Researcher: The target is CST complex subunit CTC1, from Gammaproteobacteria, possibly a single domain of it: MYVADYIGLALIQDMTDKCLPQSEVLVKGKKTGVRVEGKVLEGVVCVYSHCYLLFLSHDCIFEETLTLALADLDKNILLESLWIGQVYQTDIFTGLRICDDKILFEFLAEKTWVLQVLQTARIRFPISLNALIHRGFQFKSYLQLEH

The starting design is a 91-residue minibinder: MIRRLLFAIYRAQKKAFLKILAKLAEFIESDDFDEDSIDKVIEDAVEIFREYAEEYEYDDETAKRKEERFREDMREILEMLREEKEEAERQ

Backbone model:
């Protein structure tokens, strides 16, 4: 795993009253067709062969949340997306680092988040019991996240 | 404003997901787990997904991609559940 610097975003559509901002993922400036929800790329980790974890924000200083998007950039598909946030709270993403097989970062009032990315998704049926974590409309989960 | 949108989306997703979980529970509890039963659960789940997608105005291409992936995921899950049900009956 390593922090990647050759991944970028191109805004497709800014926020509407019903839709979050959407961007296209770029690899070395080339369009991939992969769409993610966010405007600002805060960080990227290459997790394993062709699998990338993107950290995105929405350029909303007083209402900021963090989107985590996992993509396979060889097959050009979005594997999973979730976001972290709390009502009436905003923060800045900092401290992205890799420790062994775990990814760490700080968000939301100095909380340190620990993330593992599974090679094989697990089935996730229940709604998240952690009120800060908001998962997408998807049954399979690669992202194991705690603080 | 973005916070209101995020939480509205989350609430709609949670509601739709709970409806789908109920369909899966019905499948698990039923005596019928053949291909026709799996296809029926998938189409019921897709209908729930479409109601959610229509409310949030995804563009047509995004909606099609999300639906195709959702169908694949549902079938994979239902096949796993069928295999577990068949294994339990042999024991």
């Amino acid at each position: 795993m390593y922090v990647a610097d050759y991944i970028g975003l191109a805004l497709i559509q800014d926020m509407t009253d019903k839709c979050l901002p959407q961007s296209e993922v770029l690899v070395k400036g080339k369009k991939t067709g992969v769409r993610v929800e966010g405007k600002v790329l805060e960080g990227v980790v290459c997790v394993y062969s062709h699998c990338y974890l993107l950290f995105l924000s929405h350029d909303c200083i007083f209402e900021e949340t963090l989107t985590l998007a996992l993509a396979d950039l060889d097959k050009n598909i979005l594997l999973e997306s979730l976001w972290i946030g709390q009502v009436y709270q905003t923060d800045i993403f900092t401290g992205l680092r890799i420790c062994d097989d775990k990814i760490l970062f700080e968000f939301l009032a100095e909380k340190t988040w620990v993330l593992q990315v599974l090679q094989t998704a697990r089935i996730r049926f229940p709604i998240s019991l952690n009120a800060l974590i908001h998962r997408g409309f998807q049954f399979k989960s690669y992202l194991q996240l705690e603080h | 404003m973005i916070r209101r949108l995020l939480f509205a989306i989350y609430r709609a997703q949670k509601k739709a997901f709970l409806k789908i979980l109920a369909k899966l529970a019905e499948f698990i509890e039923s005596d019928d787990f053949d291909e026709d039963s799996i296809d029926k659960v998938i189409e019921d789940a897709v209908e729930i997904f479409r109601e959610y997608a229509e409310e949030y105005e995804y563009d047509d291409e995004t909606a099609k991609r999300k639906e195709e992936r959702f169908r694949e995921d549902m079938r994979e899950i239902l096949e796993m559940l069928r295999e577990e049900k068949e294994e339990a009956e042999r024991q």

What is the site like?

Modeller: It spans strands and loops of the target, mixing nonpolar side chains such as Leu20, Trp83, Phe137 and Phe139 with charged ones such as Arg35, Glu37 and Lys140. All structures and outcomes here are computed, not measured. The starting design has no reliably modelled position on the target. Each variant is compared with its parent, the best design up to that point.

Researcher: How does the L6K variant fare against the starting design?

Modeller: It is predicted to fare far better and becomes the parent. The binder now takes a defined position. Lys6, in its first helix, forms a salt bridge with the target's Glu37, hydrogen bonds to His58, Thr65 and Thr67, and packs against Leu20 and Trp83. Lysine probably suits this spot because its carbon chain can lie along nonpolar groups while its charged tip reaches polar partners that leucine cannot satisfy.

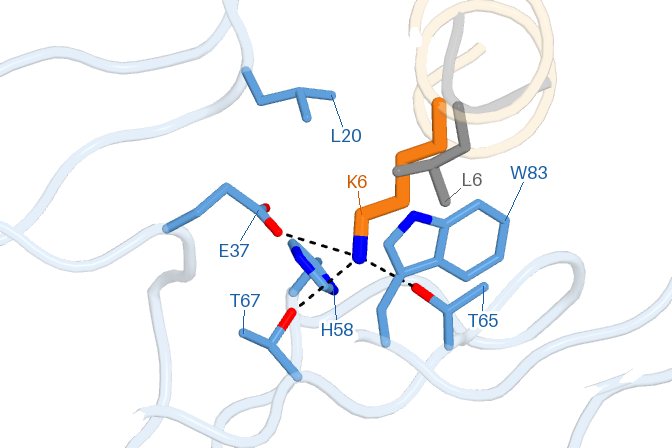
L6K is shown with the old side chain in gray, the new one in orange, and target residues Leu20, Glu37, His58, Thr65, Thr67 and Trp83 in blue. In every panel, a dashed line is a polar contact in that particular model; a bond that most other predictions lack is treated as absent in the text.

Researcher: Describe how K66N binds compared with the parent.

Modeller: Predicted binding is about the same, so the parent stays. Neither lysine nor asparagine at this position in the binder's third helix keeps a lasting contact with the target, which likely explains why the lost charge matters little.

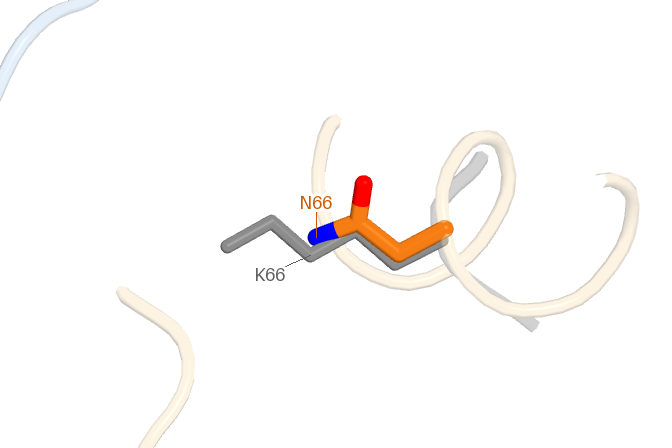
K66N is shown with no target residue near enough to draw.

Researcher: Does L24F make the binder stick better?

Modeller: No, predicted binding stays roughly where it was, and the swap is dropped. Leu24, in the first helix, has no stable contact, whereas the larger phenylalanine reaches the target's Phe139. An added contact need not bring a gain.

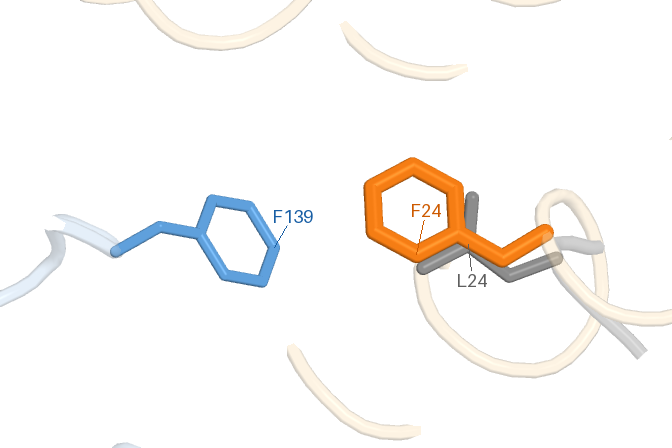
L24F is shown with the target's Phe139.

Researcher: Should I9W/Q13S be considered a gain-of-binding variant?

Modeller: No, it is predicted to lose heavily and is discarded. In the parent's first helix, Ile9 rests on the target's Leu20, while Gln13 packs against Gly136 and Phe137 and hydrogen bonds to the Phe137 backbone. The variant can no longer be placed with confidence. The broad tryptophan ring may not fit, or serine may be too short to reach that backbone, but their effects cannot be separated.

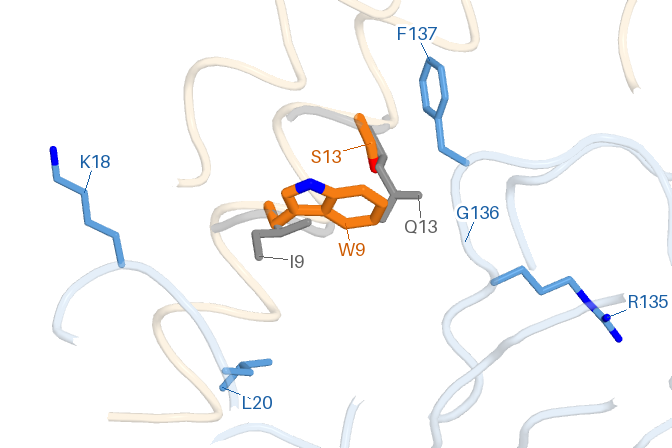
I9W/Q13S is shown with the target's Lys18, Leu20, Arg135, Gly136 and Phe137.

Researcher: How does Y10E fare?

Modeller: About equally in the prediction, so Tyr10 stays in the first helix. Tyrosine packs against the target's His134, and glutamate keeps that packing and adds a hydrogen bond to it. The binder's Tyr58 shifts from the target's Arg35 to Lys18, and the binder's Lys14 loses the target's Ile127. An aromatic ring does not seem essential here.

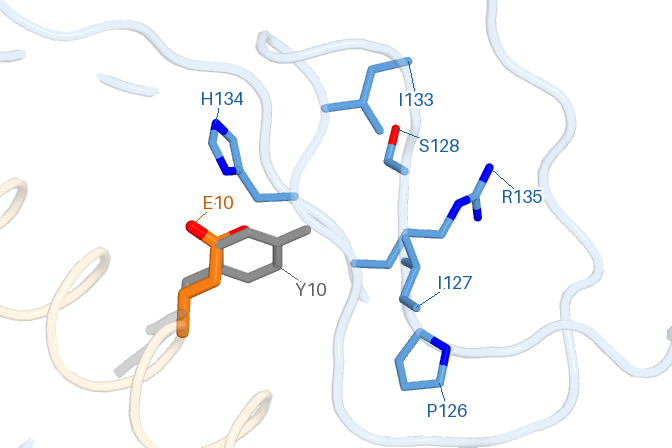
Y10E is shown with target residues including Ile127, Ser128 and His134.

Researcher: How does I2V bind relative to the parent?

Modeller: It is expected to bind about as well and is not kept. Ile2, at the start of the first helix, sits against the target's Met15, Pro21, His58 and Cys60, with its backbone hydrogen bonded to Glu63. Valine loses Pro21 and the hydrogen bond but retains the rest. A slightly smaller branched, nonpolar side chain apparently suffices.

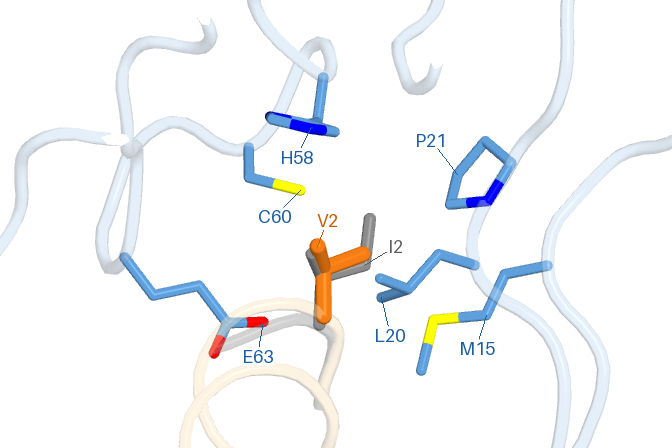
I2V is shown with the target's Met15, Pro21, His58, Cys60 and Glu63.

Researcher: Does F7Q/F17W improve sticking?

Modeller: No, it worsens predicted binding, and the parent stands. Both positions are in the first helix. Phe7 lies against the target's Trp83, Gln86, Val87 and His134, and glutamine keeps only Val87. Trp17 retains the contacts of Phe17 with the target's Pro126, Phe137 and Phe139 and adds Gln138. The binder's Ile2, Arg3 and Lys6 also lose their links to the target's Glu63, Thr65 and Thr67, respectively. Losing the ring at position 7 is a plausible cause, but the bulkier Trp17 could contribute too.

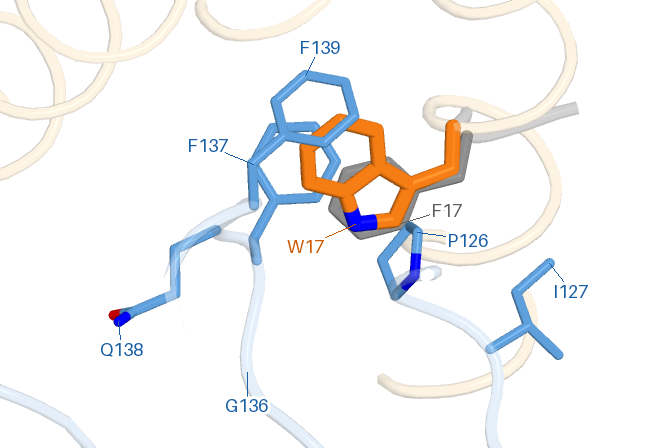
F17W is shown with target residues including Pro126, Phe137, Gln138 and Phe139.

Researcher: Is I2N a gain-of-binding variant?

Modeller: No, the predicted loss is large, so Ile2 remains. Asparagine still touches the target's Met15 and His58 but gives up Pro21, Cys60 and the backbone bond to Glu63. The binder's Arg3 also leaves the target's Thr65, and its Phe70 leaves Phe139. Valine loses Pro21 and the same bond at little cost, so the likelier problem is a polar amide in a spot that favors nonpolar packing.

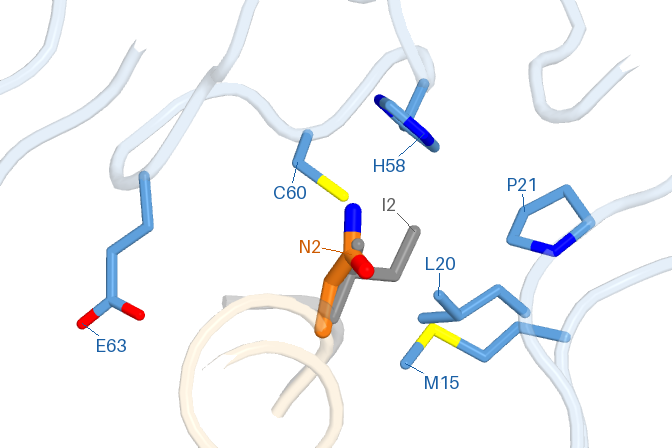
I2N is shown with the target's Met15, Pro21, His58, Cys60 and Glu63.

Researcher: How does I9R fare against the target?

Modeller: It is predicted to fare better and becomes the parent. Position 9 trades packing on the target's Leu20 for a salt bridge with Glu37, the acid that the binder's Lys6 also engages. The binder's Ile2 moves from the target's Pro21 to Leu20, and its Tyr10 and Gln13 gain hydrogen bonds to the target backbone at Ser128 and Pro126. Its Leu21 and Tyr58 lose the target's Phe125 and Gln22. The long, flexible, positive side chain probably pays off by reaching Glu37.

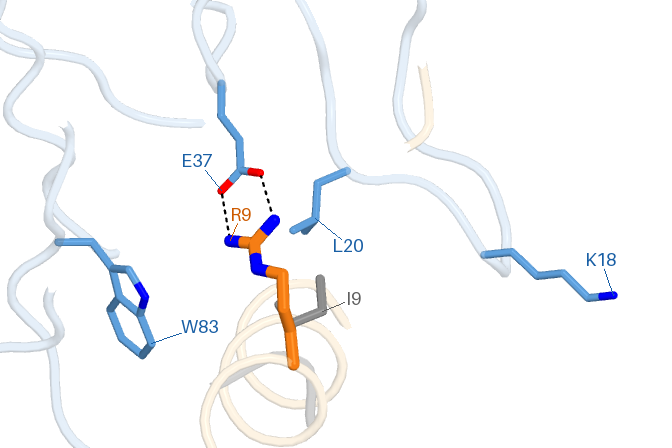
I9R is shown with the target's Lys18, Leu20, Glu37 and Trp83.

Researcher: Describe the binding of M74I.

Modeller: Its modelled binding matches the parent's, so Met74 stays. Both side chains pack from the third helix onto the target's Phe139, suggesting that either nonpolar shape will do.

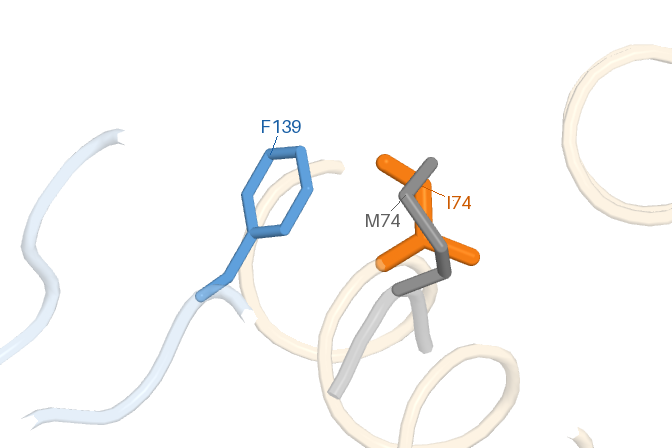
M74I is shown with the target's Phe139.

Researcher: Does F17T help the binder stick?

Modeller: Yes, it improves predicted binding and is carried forward. In this parent, Phe17 touches the target's Phe125, Pro126, Ile127 and Phe139, while threonine touches only Pro126 and Ile127. The binder's Ile20 and Leu21 pick up Phe139 and Phe125, and its Arg3 gains a hydrogen bond to the target's Phe62 backbone. Its Arg69 and Met74 lose the target's Leu79 and Phe139. A smaller side chain may let the neighbouring residues of the helix settle against the target.

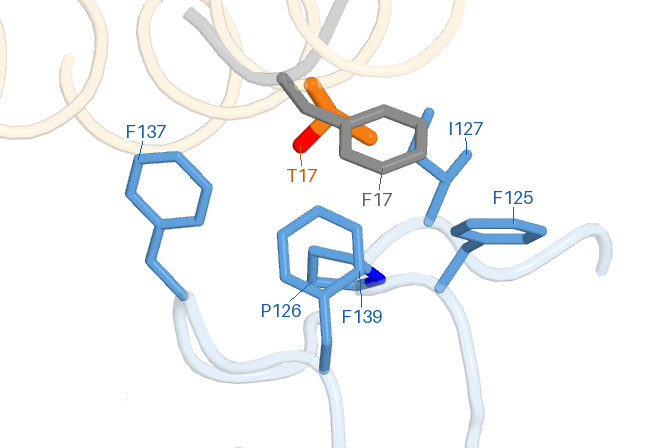
F17T is shown with the target's Phe125, Pro126, Ile127, Phe137 and Phe139.

Researcher: Should R65Q count as a gain of binding?

Modeller: No, it is predicted to be neutral and is left out. Arg65, in the third helix, only grazes the target's Ile77, and glutamine makes no lasting contact, so there seems little to lose.

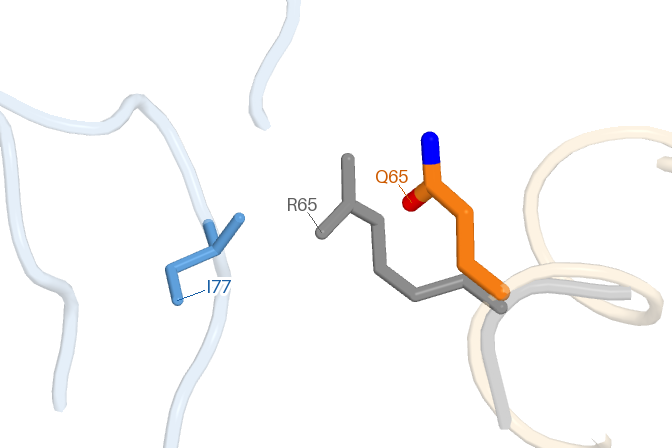
R65Q is shown with the target's Ile77.

Researcher: How does Y52W/Y58P fare?

Modeller: Better, by prediction, and both swaps enter the parent. Trp52, in the second helix, packs on the target's Phe137 as tyrosine does. In a binder loop, Tyr58 packs on the target's Lys18 and Cys19 and hydrogen bonds to the Lys18 backbone, whereas Pro58 touches Gln22 instead.

The binder's Phe70 and Met74 gain the target's Phe137 and Phe139, and its Asp73 forms a salt bridge with Lys140. In exchange, the binder's Gln13 loses its bond to the Phe137 backbone, its Ile20 leaves Phe139, and its Asp59 stops packing on the target's Arg35. Tryptophan offers a broader face and proline may stiffen the loop, but neither can be credited alone.

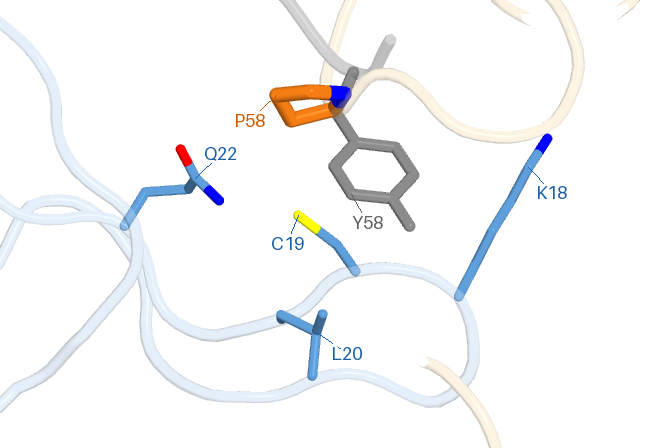
Y58P is shown with the target's Lys18, Cys19, Leu20 and Gln22.

Researcher: How does E61R bind compared with this parent?

Modeller: Much the same in the prediction, and it is not adopted. Neither residue at this third-helix position holds a contact with the target, so reversing the charge seems to matter little. The binder's Ile20 regains the target's Phe139 without evident benefit.

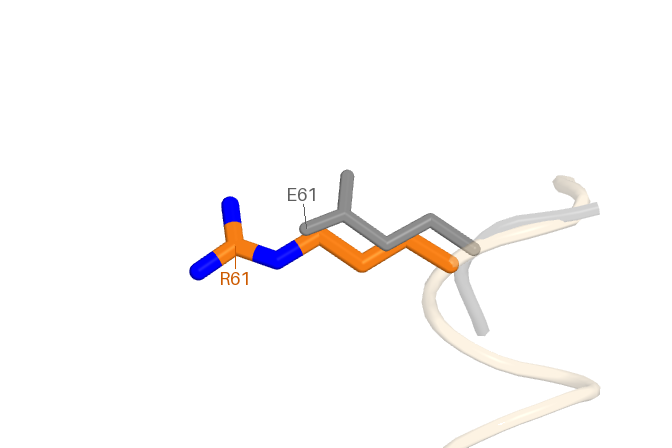
E61R is shown with no target residue within drawing range.

Researcher: On the current parent, does R65Q make the binder stick better?

Modeller: No, expected binding again hardly moves, and Arg65 stays. Now neither side chain keeps in touch with the target. The binder's Ile20 and Pro58 pick up the target's Phe139 and Cys19, to no clear effect.

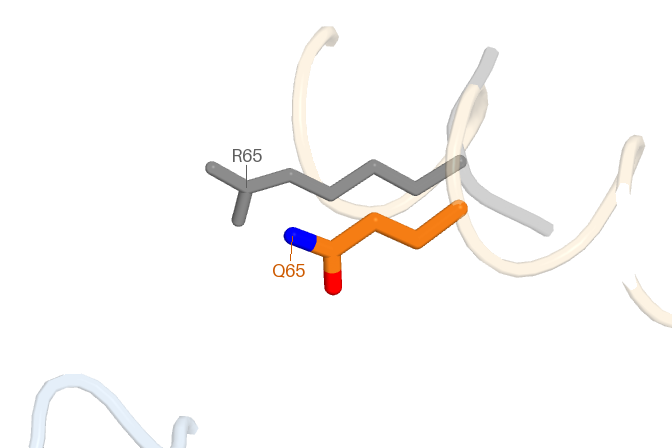
R65Q is shown with no target residue close enough to include.

Researcher: Is R3L/D73P a gain-of-binding variant?

Modeller: No, predicted binding is about unchanged, so the parent is retained. In the first helix, Leu3 preserves the packing of Arg3 on the target's Glu63 and Thr65 and its backbone bond to Glu63. It adds Trp83 but cannot make arginine's hydrogen bonds to the Gln86 and Gln89 backbones. In the third helix, Pro73 loses the salt bridge with the target's Lys140, though it packs on Lys140 and Phe139.

The binder's Leu5 gains the target's Asp17 and Lys18, and its Ile20 gains Phe139, while its Phe7 and Met80 lose the target's Gln86 and Ile123. New packing may offset the lost polar bonds, or the two swaps may cancel.

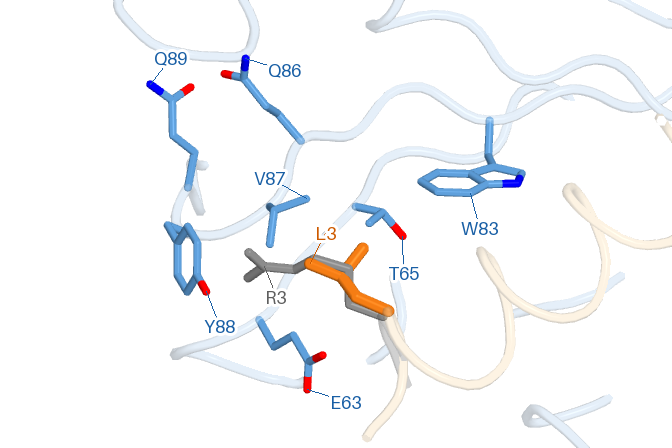
R3L is shown with target residues including Glu63, Thr65, Trp83, Gln86 and Gln89.

Researcher: Which design is best overall?

Modeller: The one carrying L6K/I9R/F17T/Y52W/Y58P, which has a confidently modelled interface and is predicted to bind far better than the start: MIRRLKFARYRAQKKATLKILAKLAEFIESDDFDEDSIDKVIEDAVEIFREWAEEYEPDDETAKRKEERFREDMREILEMLREEKEEAERQ

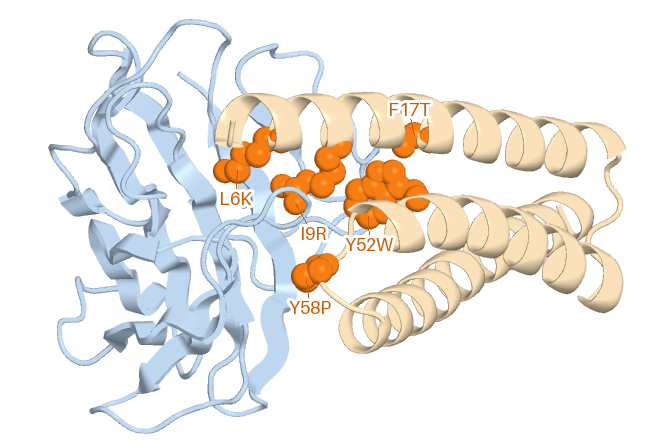
The final complex is shown with the target in pale blue, the binder in pale orange, and side chains that differ from the start as orange spheres.

Researcher: What does this target want from a binder?

Modeller: The predictions favor a first helix that presents positive side chains to the target's Glu37: lysine at position 6, which also reaches His58, Thr65 and Thr67, and arginine at 9. They favor a branched, nonpolar residue at binder position 2, against the target's Met15 and Cys60, and the smaller threonine over phenylalanine at 17. The binder's Phe7 and Gln13 look worth keeping, though each is changed only alongside another swap.

The target's Phe137 and Phe139 gather nonpolar side chains from all three binder helices, including Ile20, Phe49, Trp52, Phe70, Met74 and Ile77, and Trp52 is favored as a pair with Pro58. The predictions argue against asparagine at position 2 and against the combinations I9W/Q13S and F7Q/F17W. They show little to gain from the swaps at binder positions 61, 65 and 66, which make almost no contact with the target.